Designing a minibinder against a bacterial phage tail protein

The surface covered by the binder includes a strand near the target's N-terminus, the loops at either end of it, and a neighbouring patch with both aromatic and charged side chains. The target is a phage tail protein from bacteria, possibly a single domain of it, and the binder is an 84-residue miniprotein.

Target sequence: MGLYNPPSVTVVETTSGTSTPTTVASSTTSGTILAANSSRRGATIWNDSTATLYLEFGATATTAAFTAKLSAGGYFEVPFRYTGVISGIWSAANGNALVRELT

Starting binder: DSVPYELIRRFKERFRLRSLMAFVFIRKEEITISLNFTAESEDLTLADLRDFFVSELRRRGRNATVELMRASSSRFHIYIVIPQ

Predicted complex (target, then binder):
């Protein structure tokens, strides 16, 4: 029998019981897709438009500075534990973002 | 540091996944990994995931925090923080 001090790996199990739907109209100016929410466990975003949606983790999205670029009909999952603002801007104003926020 | 990418590779080899979105953020003080995925079957449990990540992180000599969330019968979210 050997002595062994393994690295400390802490596991936390979390649940989410609520999905909150919102619809955000497309715009060619930067706008909020999801407000900051410290209770957010996750979120999904569908680009329900015929244009490109540029998403940014932060207050302002531009077509040159973005976290994710979604083509028409594109789908994005917000990383687990990102609780900050998500902003968005579209190449044209012809649809919506369909958002589900998990808490 | 190759640990986050090796973990993701091994994770994909170990489990049958319908989909996976993985985000790796490497900072001076820590590495964070977010995994949002759907398992191929509904039989996967949080214990299966716990055992996998504990084993893999210990094998690599890394302290870590692993947060596991089951979002549905086959959909999971995982957040891993590895200090450095």
């Amino acid at each position: 029998m050997g002595l062994y001090n393994p690295p400390s790996v802490t596991v936390v199990e979390t649940t989410s019981g609520t999905s909150t739907p919102t619809t955000v109209a497309s715009s060619t100016t930067s706008g909020t897709i999801l407000a900051a929410n410290s209770s957010r466990r996750g979120a999904t975003i569908w680009n329900d438009s015929t244009a490109t949606l540029y998403l940014e983790f932060g207050a302002t999205a531009t077509t040159a500075a973005f976290t994710a670029k979604l083509s028409a009909g594109g789908y994005f999952e917000v990383p687990f534990r990102y609780t900050g603002v998500i902003s968005g801007i579209w190449s044209a104003a012809n649809g919506n973002a369909l958002v589900r926020e998990l808490t | 540091d190759s640990v986050p990418y090796e973990l993701i590779r091994r994770f994909k080899e170990r489990f049958r996944l319908r989909s996976l979105m993985a985000f790796v953020f490497i900072r001076k003080e820590e590495i964070t990994i977010s995994l949002n995925f759907t398992a191929e079957s509904e039989d996967l449990t949080l214990a299966d995931l716990r055992d996998f990540f504990v084993s893999e992180l210990r094998r690599r000599g890394r302290n870590a925090t692993v947060e596991l969330m089951r979002a549905s019968s086959s959909r999971f979210h995982i957040y891993i923080v590895i200090p450095q």

All structures and changes in binding described here are computed, and none is measured. Each mutant is made from, and compared with, the baseline, meaning the best design up to that point. Edits are always in the binder.

1. Is binding impaired by p.Asn36Tyr/p.Arg50Val? Yes, it is predicted to be impaired. The edits put an aromatic ring on the binder's second strand and remove a positive charge from its second helix. Neither the starting design nor the mutant can be placed reliably on the target, so there are no contacts to explain the decline.

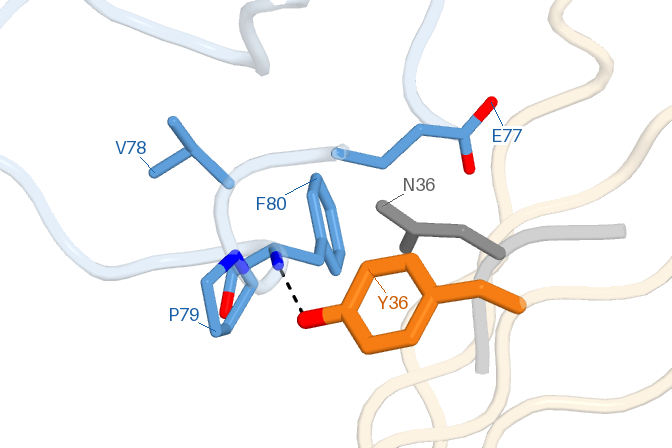
The p.Asn36Tyr site beside target Glu77, Val78, Pro79 and Phe80, with the old side chain in gray, the new one in orange and target residues in blue. These views use one predicted model apiece and draw its polar contacts as dashes; some don't hold up in repeat predictions, and the text doesn't count them.

2. Is p.Leu57Asn/p.Leu68Phe predicted to strengthen or weaken binding? It is predicted to weaken it. A leucine in the second helix becomes polar, and one in the third strand becomes bulkier and aromatic. The binder's position is uncertain both before and after, and neither edit can be singled out.

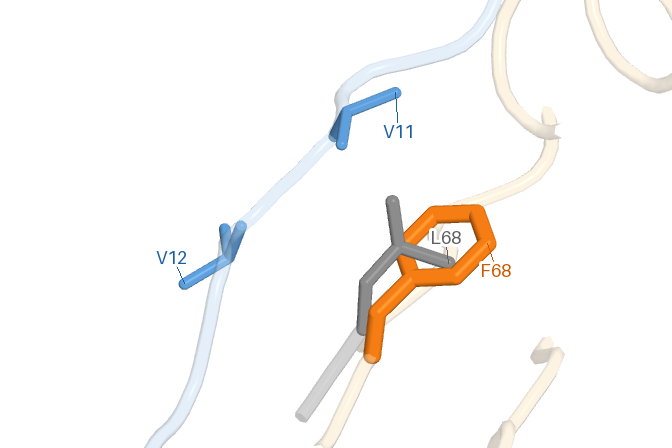
The p.Leu68Phe site with target Val11 and Val12.

3. Does p.Leu46Tyr/p.Ala64Ser/p.Glu67Gly improve binding, or is it a liability? It is a predicted liability. The second helix gains a tyrosine, while the third strand gains a hydroxyl and loses an acidic side chain. Glycine tends to destabilize strands, but with no dependable model of either complex, the cause stays open.

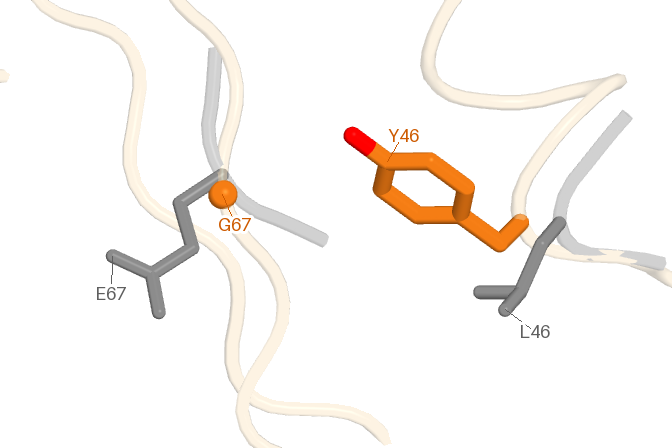
The p.Glu67Gly and p.Leu46Tyr sites, with the old binder overlaid on the new pose and no target residue near enough to draw.

4. If only gains in binding are worth keeping, does p.Asn63Tyr/p.Tyr79Gln qualify? It doesn't; predicted binding goes down. A binder loop acquires an aromatic ring and the fourth strand gives one up. Once more no trustworthy binding arrangement emerges, and the starting design remains the baseline.

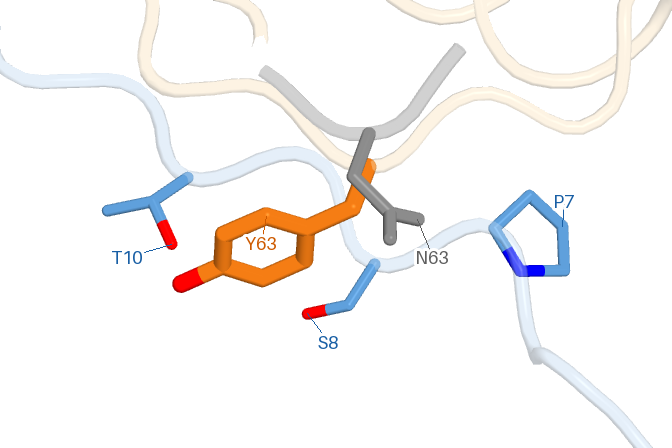
The p.Asn63Tyr site with target Pro7, Ser8 and Thr10.

5. Is p.Leu68Met worth making? Probably, yes: a large gain in binding is predicted, and this mutant becomes the baseline. Where the leucine version has no settled place on the target, the methionine version docks convincingly. Met68, in the third strand, rests against target Val11, and its backbone forms hydrogen bonds with the backbones of target Val12 and Thr14. Leucine has the same backbone groups, so the likely difference is that the unbranched, flexible methionine fits beside Val11 and lets the two strands pair.

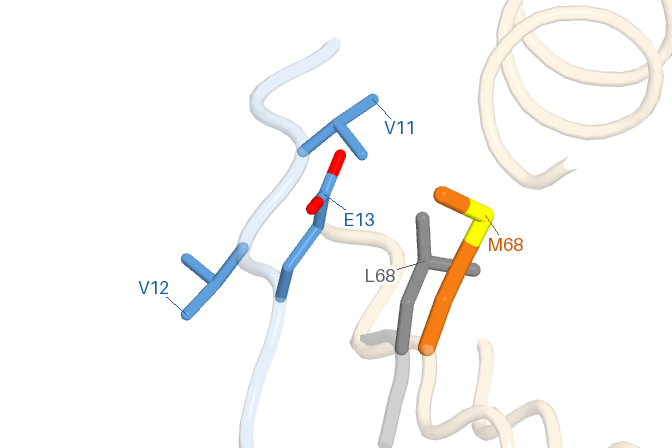
The p.Leu68Met site with target Val11, Val12 and Glu13.

6. Does p.Leu46Asp/p.Arg58Met impair binding? Yes, the prediction is that it does. Both positions lie in the second helix. Leu46 lies against target Glu13, and aspartate keeps that contact but brings one negative charge close to another. Met58 retains the arginine's contact with target Pro7 and also reaches Val9. Repulsion at Glu13 is a plausible cause, though the edits are not tested separately.

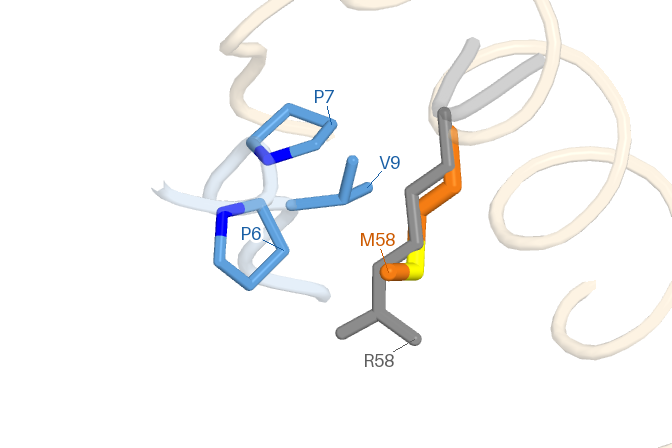
The p.Arg58Met site with target Pro6, Pro7 and Val9.

7. Should p.Arg50Val/p.Glu67Thr strengthen or weaken binding? It is predicted to weaken it greatly, and the complex is no longer modelled reliably. In the baseline, Arg50 reaches from the second helix to target Val11. Glu67, in the third strand, forms salt bridges with target Arg41 and Arg81, hydrogen-bonds to Thr14 and touches Phe80. A short, neutral threonine cannot make those salt bridges, and valine lacks arginine's reach, so either edit may contribute.

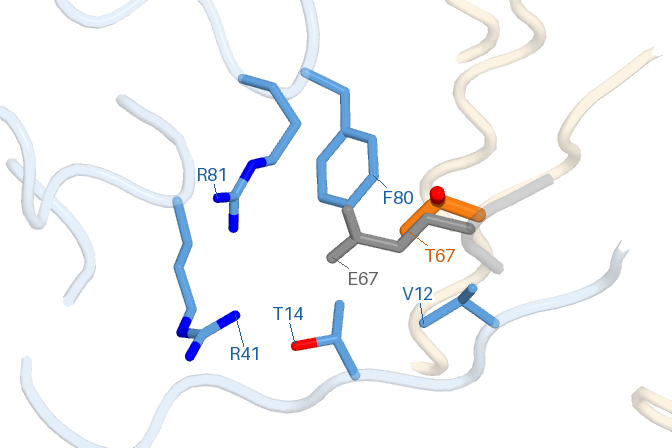
The p.Glu67Thr site with target Val12, Thr14, Arg41, Phe80 and Arg81.

8. Is p.Leu57Asp an improvement or a liability? It is a severe liability in the prediction. Leu57, in the second helix, makes a hydrophobic contact with target Val9, and with aspartate the binder has no dependable docking position. A charge is probably costly against this nonpolar side chain, and aspartate also suits helices less well than leucine.

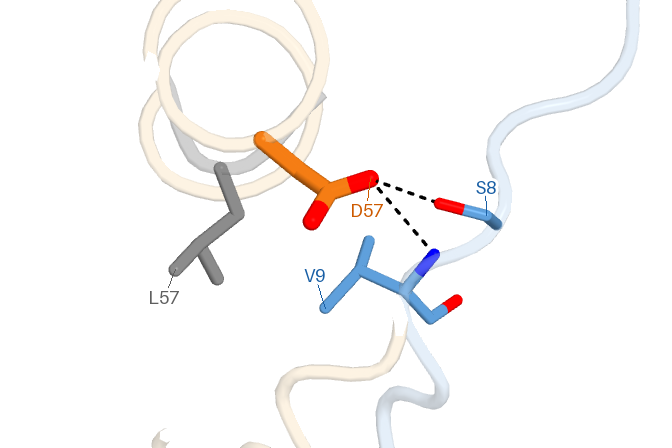
The p.Leu57Asp site with target Ser8 and Val9.

9. With room only for mutants that bind better, does p.Leu46Met/p.His77Asn make the cut? It does; predicted binding goes up, and both edits join the baseline. Met46 lies against target Glu13, as leucine does. In the fourth strand, binder His77 touches target Phe80 and hydrogen-bonds to target Glu77, while asparagine keeps only the Phe80 contact. The contacts do not account for the gain, and neither edit can claim it alone.

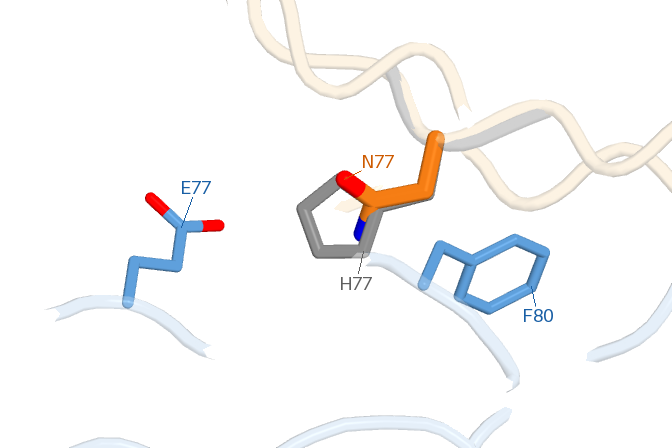
The p.His77Asn site with target Glu77 and Phe80.

10. Would p.Met68Leu/p.Asn77His be worthwhile? Probably not; binding is predicted to fall steeply. Both positions return to their starting residues and the docking becomes uncertain, leaving no support for Met68's contact with target Val11, its backbone pairing, or Asn77's contact with target Phe80. Since His77 is compatible with a well-defined complex in mutant 5, the return of leucine is the likelier cause.

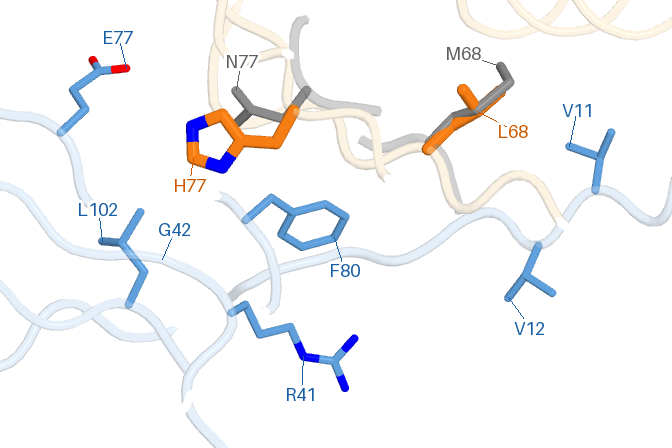
The p.Met68Leu and p.Asn77His sites with target Val11, Val12, Arg41, Glu77 and Phe80 among the residues drawn.

11. Is binding harmed by p.Val66Ile/p.Met68Leu/p.Asn77His? Yes, it is predicted to be badly harmed. Baseline Val66, in the third strand, touches target Val11 and pairs through its backbone with target Thr10 and Val12. This mutant enlarges it while repeating the previous two reversions, and again no reliable complex forms in the model. Isoleucine does not rescue that pair, but the result says little about its own merit.

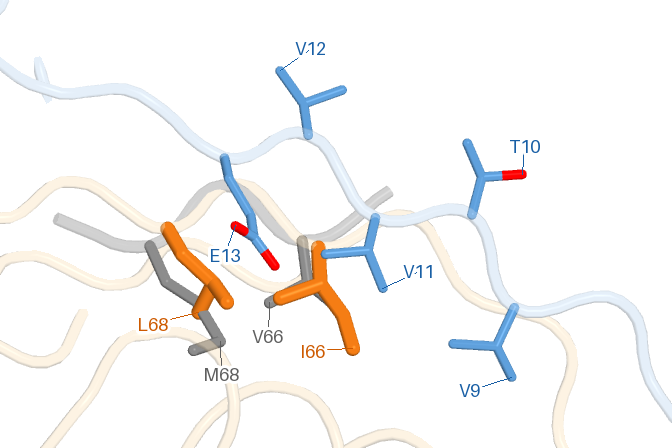
The p.Val66Ile and p.Met68Leu sites along target Val9 to Glu13.

12. Does p.Arg58His make predicted binding stronger or weaker? Neither; it stays about the same, and the baseline keeps arginine. In the current baseline, Arg58 only grazes target Pro7 and Val9 from the second helix. Histidine sits more fully against both and hydrogen-bonds to the Pro7 backbone, while binder Met68 picks up a contact with target Glu13. The added contacts bring no clear benefit, which suggests a fairly tolerant position at the rim of the interface.

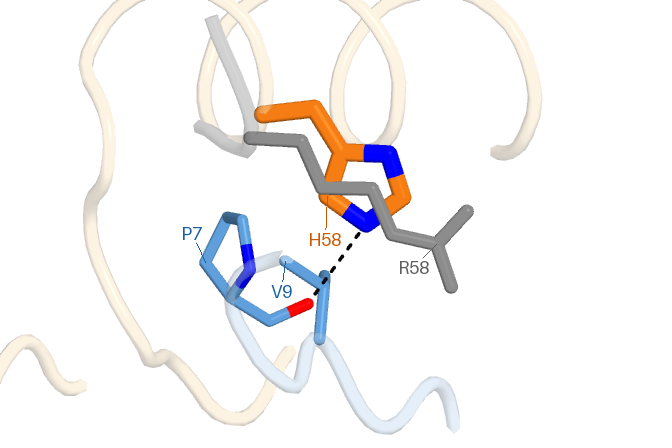
The p.Arg58His site with target Pro7 and Val9.

13. Does p.Met69Val help binding or work against it? It is predicted to work strongly against it. Met69 extends from the third strand across target Thr14, Thr15, Ser16 and Phe80, linking the loop after the target's paired strand to its aromatic patch. With valine, the binder cannot be placed with any certainty. Valine is also hydrophobic but is short and branched, so length and flexibility are probably what matter here.

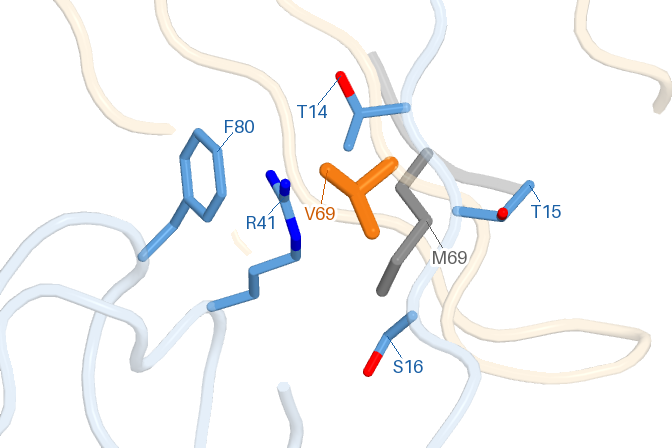
The p.Met69Val site with target Thr14, Thr15, Ser16, Arg41 and Phe80.

14. If a mutant must raise binding to be kept, does p.Ser34Gly pass? It doesn't; predicted binding drops sharply, and the docking is no longer dependable. Ser34, in the second strand, nestles against target Pro79 and Phe80 and hydrogen-bonds to the Phe80 backbone. Glycine removes the side chain and may also loosen the strand, so even this small polar residue appears important.

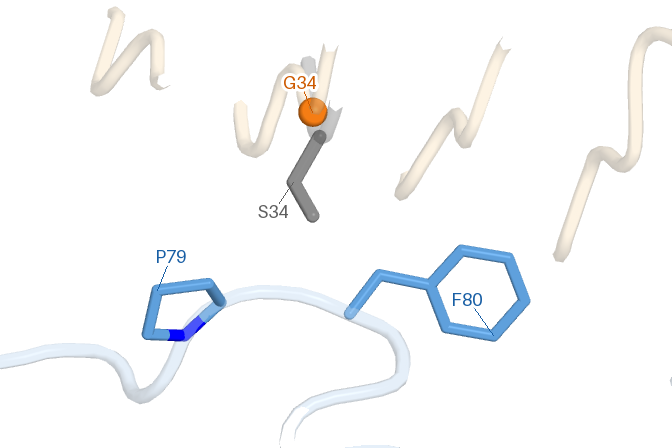
The p.Ser34Gly site with target Pro79 and Phe80.

15. Is there a case for p.Asn77Trp? Probably not; a fall in binding is predicted. Binder Asn77 touches target Phe80. Tryptophan keeps that contact, adds target Gly42, Glu77 and Leu102, and hydrogen-bonds to that glutamate. However, binder Ser34 loses its packing against Phe80, as does binder Asn36 against target Glu77. The large ring seems to gain its contacts by displacing its neighbours.

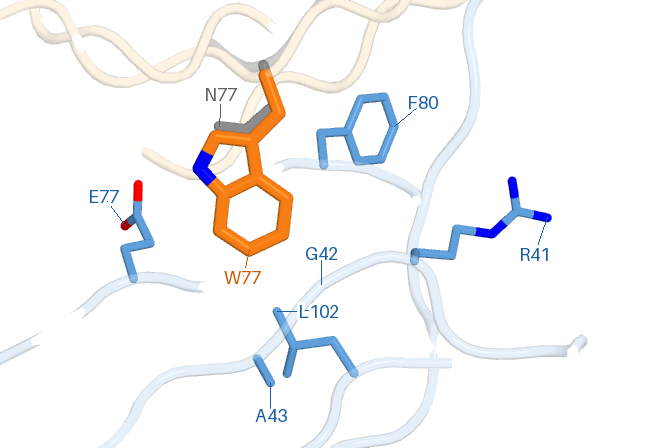
The p.Asn77Trp site with target Arg41, Gly42, Ala43, Glu77, Phe80 and Leu102.

16. Does binding suffer with p.Glu67Asp? Yes, heavily, according to the prediction. Aspartate keeps the hydrogen bond to target Thr14, the Phe80 contact and the Arg81 salt bridge, but loses the Arg41 salt bridge and the close fit against Thr14 and Arg81. Nearby, binder Met21 shifts from target Pro79 to Glu77, and binder Met69 gains target Arg41. Binder Phe23 and Ser34 lose their packing against target Phe57 and Phe80, respectively. The charge is unchanged, so glutamate's extra methylene is probably needed to reach both arginines without disturbing the interface.

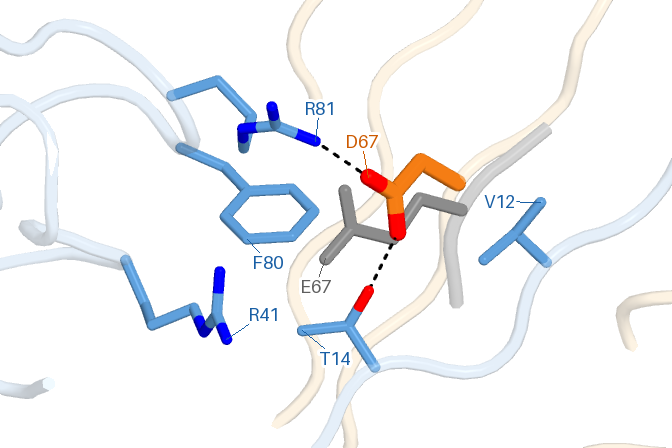
The p.Glu67Asp site with target Val12, Thr14, Arg41, Phe80 and Arg81.

17. Is p.Arg50Asn/p.Val66Thr/p.Ile78Lys expected to strengthen or weaken binding? It is expected to weaken it greatly. Asn50 keeps the contact with target Val11 and adds a hydrogen bond to Glu13. Thr66 preserves the strand pairing and adds a hydrogen bond to the target Thr10 backbone, but no longer rests against Val11. Position 78, in the fourth strand, only brushes target Phe80 with either residue. Elsewhere, binder Met68 also loses Val11, and Glu67 loses its hydrogen bond to target Thr14 while gaining contact with Val12. Poorer hydrophobic cover of Val11 may outweigh the new polar contacts, though Lys78 could also affect the binder's fold.

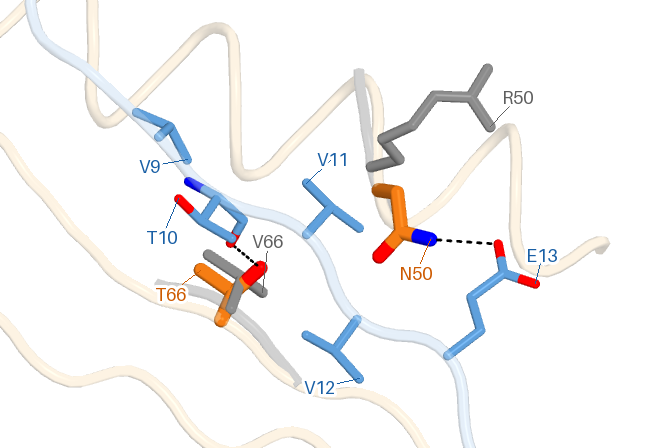
The p.Val66Thr and p.Arg50Asn sites along target Val9 to Glu13.

18. Is p.Glu30Pro/p.Val66Ile/p.Tyr79Phe a benefit or a liability? It is a predicted benefit, and all three edits are carried forward. Ile66 keeps valine's backbone pairing and its contact with target Val11, and extends to Val9. Binder Phe79, in the fourth strand, lies against target Phe80 and Arg81 just as tyrosine does. Loop position 30 has no lasting target contact before or after. Fuller cover of the valines is a reasonable explanation, but the three edits share the credit.

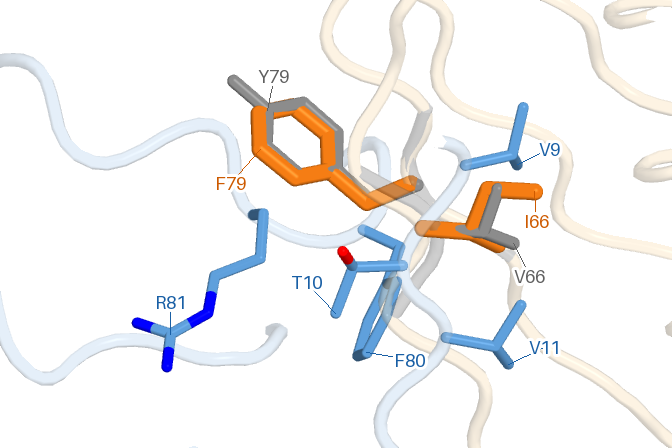
The p.Val66Ile and p.Tyr79Phe sites with target Val9, Thr10, Val11, Phe80 and Arg81.

Mutant 18 is the best design overall, with a confidently modelled interface and far better predicted binding than the start. It carries p.Glu30Pro/p.Leu46Met/p.Val66Ile/p.Leu68Met/p.His77Asn/p.Tyr79Phe.

Final binder: DSVPYELIRRFKERFRLRSLMAFVFIRKEPITISLNFTAESEDLTMADLRDFFVSELRRRGRNATIEMMRASSSRFNIFIVIPQ

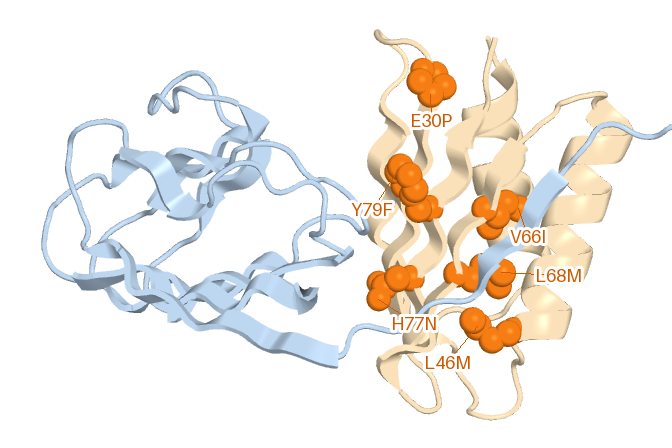
The whole final complex, with the target in pale blue, the binder in pale orange and side chains that differ from the start as orange spheres.

Against this target, the predictions favor a binder strand that pairs with the target backbone from Ser8 to Thr14, through binder Ala64, Ile66 and Met68. They also favor hydrophobic cover for target Val9 and Val11, supplied by binder Val54, Leu57, Ile66 and Met68. Methionine at 68 is the one edit shown to help on its own. Binder Arg50 adds to the cover of Val11 and, in the final model, forms a salt bridge with target Glu13.

Around target Phe80, the predictions favor a glutamate at binder position 67 to span target Arg41 and Arg81, a long, flexible methionine at 69, and a serine at 34 to bond with the target backbone. The best design completes this patch with a compact Asn77, an aromatic Phe79, and Asn36 and Arg75 engaging target Glu77.

The predictions disfavor leucine at binder position 68, aspartate at 57, shorter side chains at 34, 67 or 69, and tryptophan at 77. With less certainty, because the edits come in combination, they also argue against an acid at 46 and a polar residue at 66. Extra contacts offer no predicted advantage when they come at the expense of the existing fit around target Val11 and Phe80.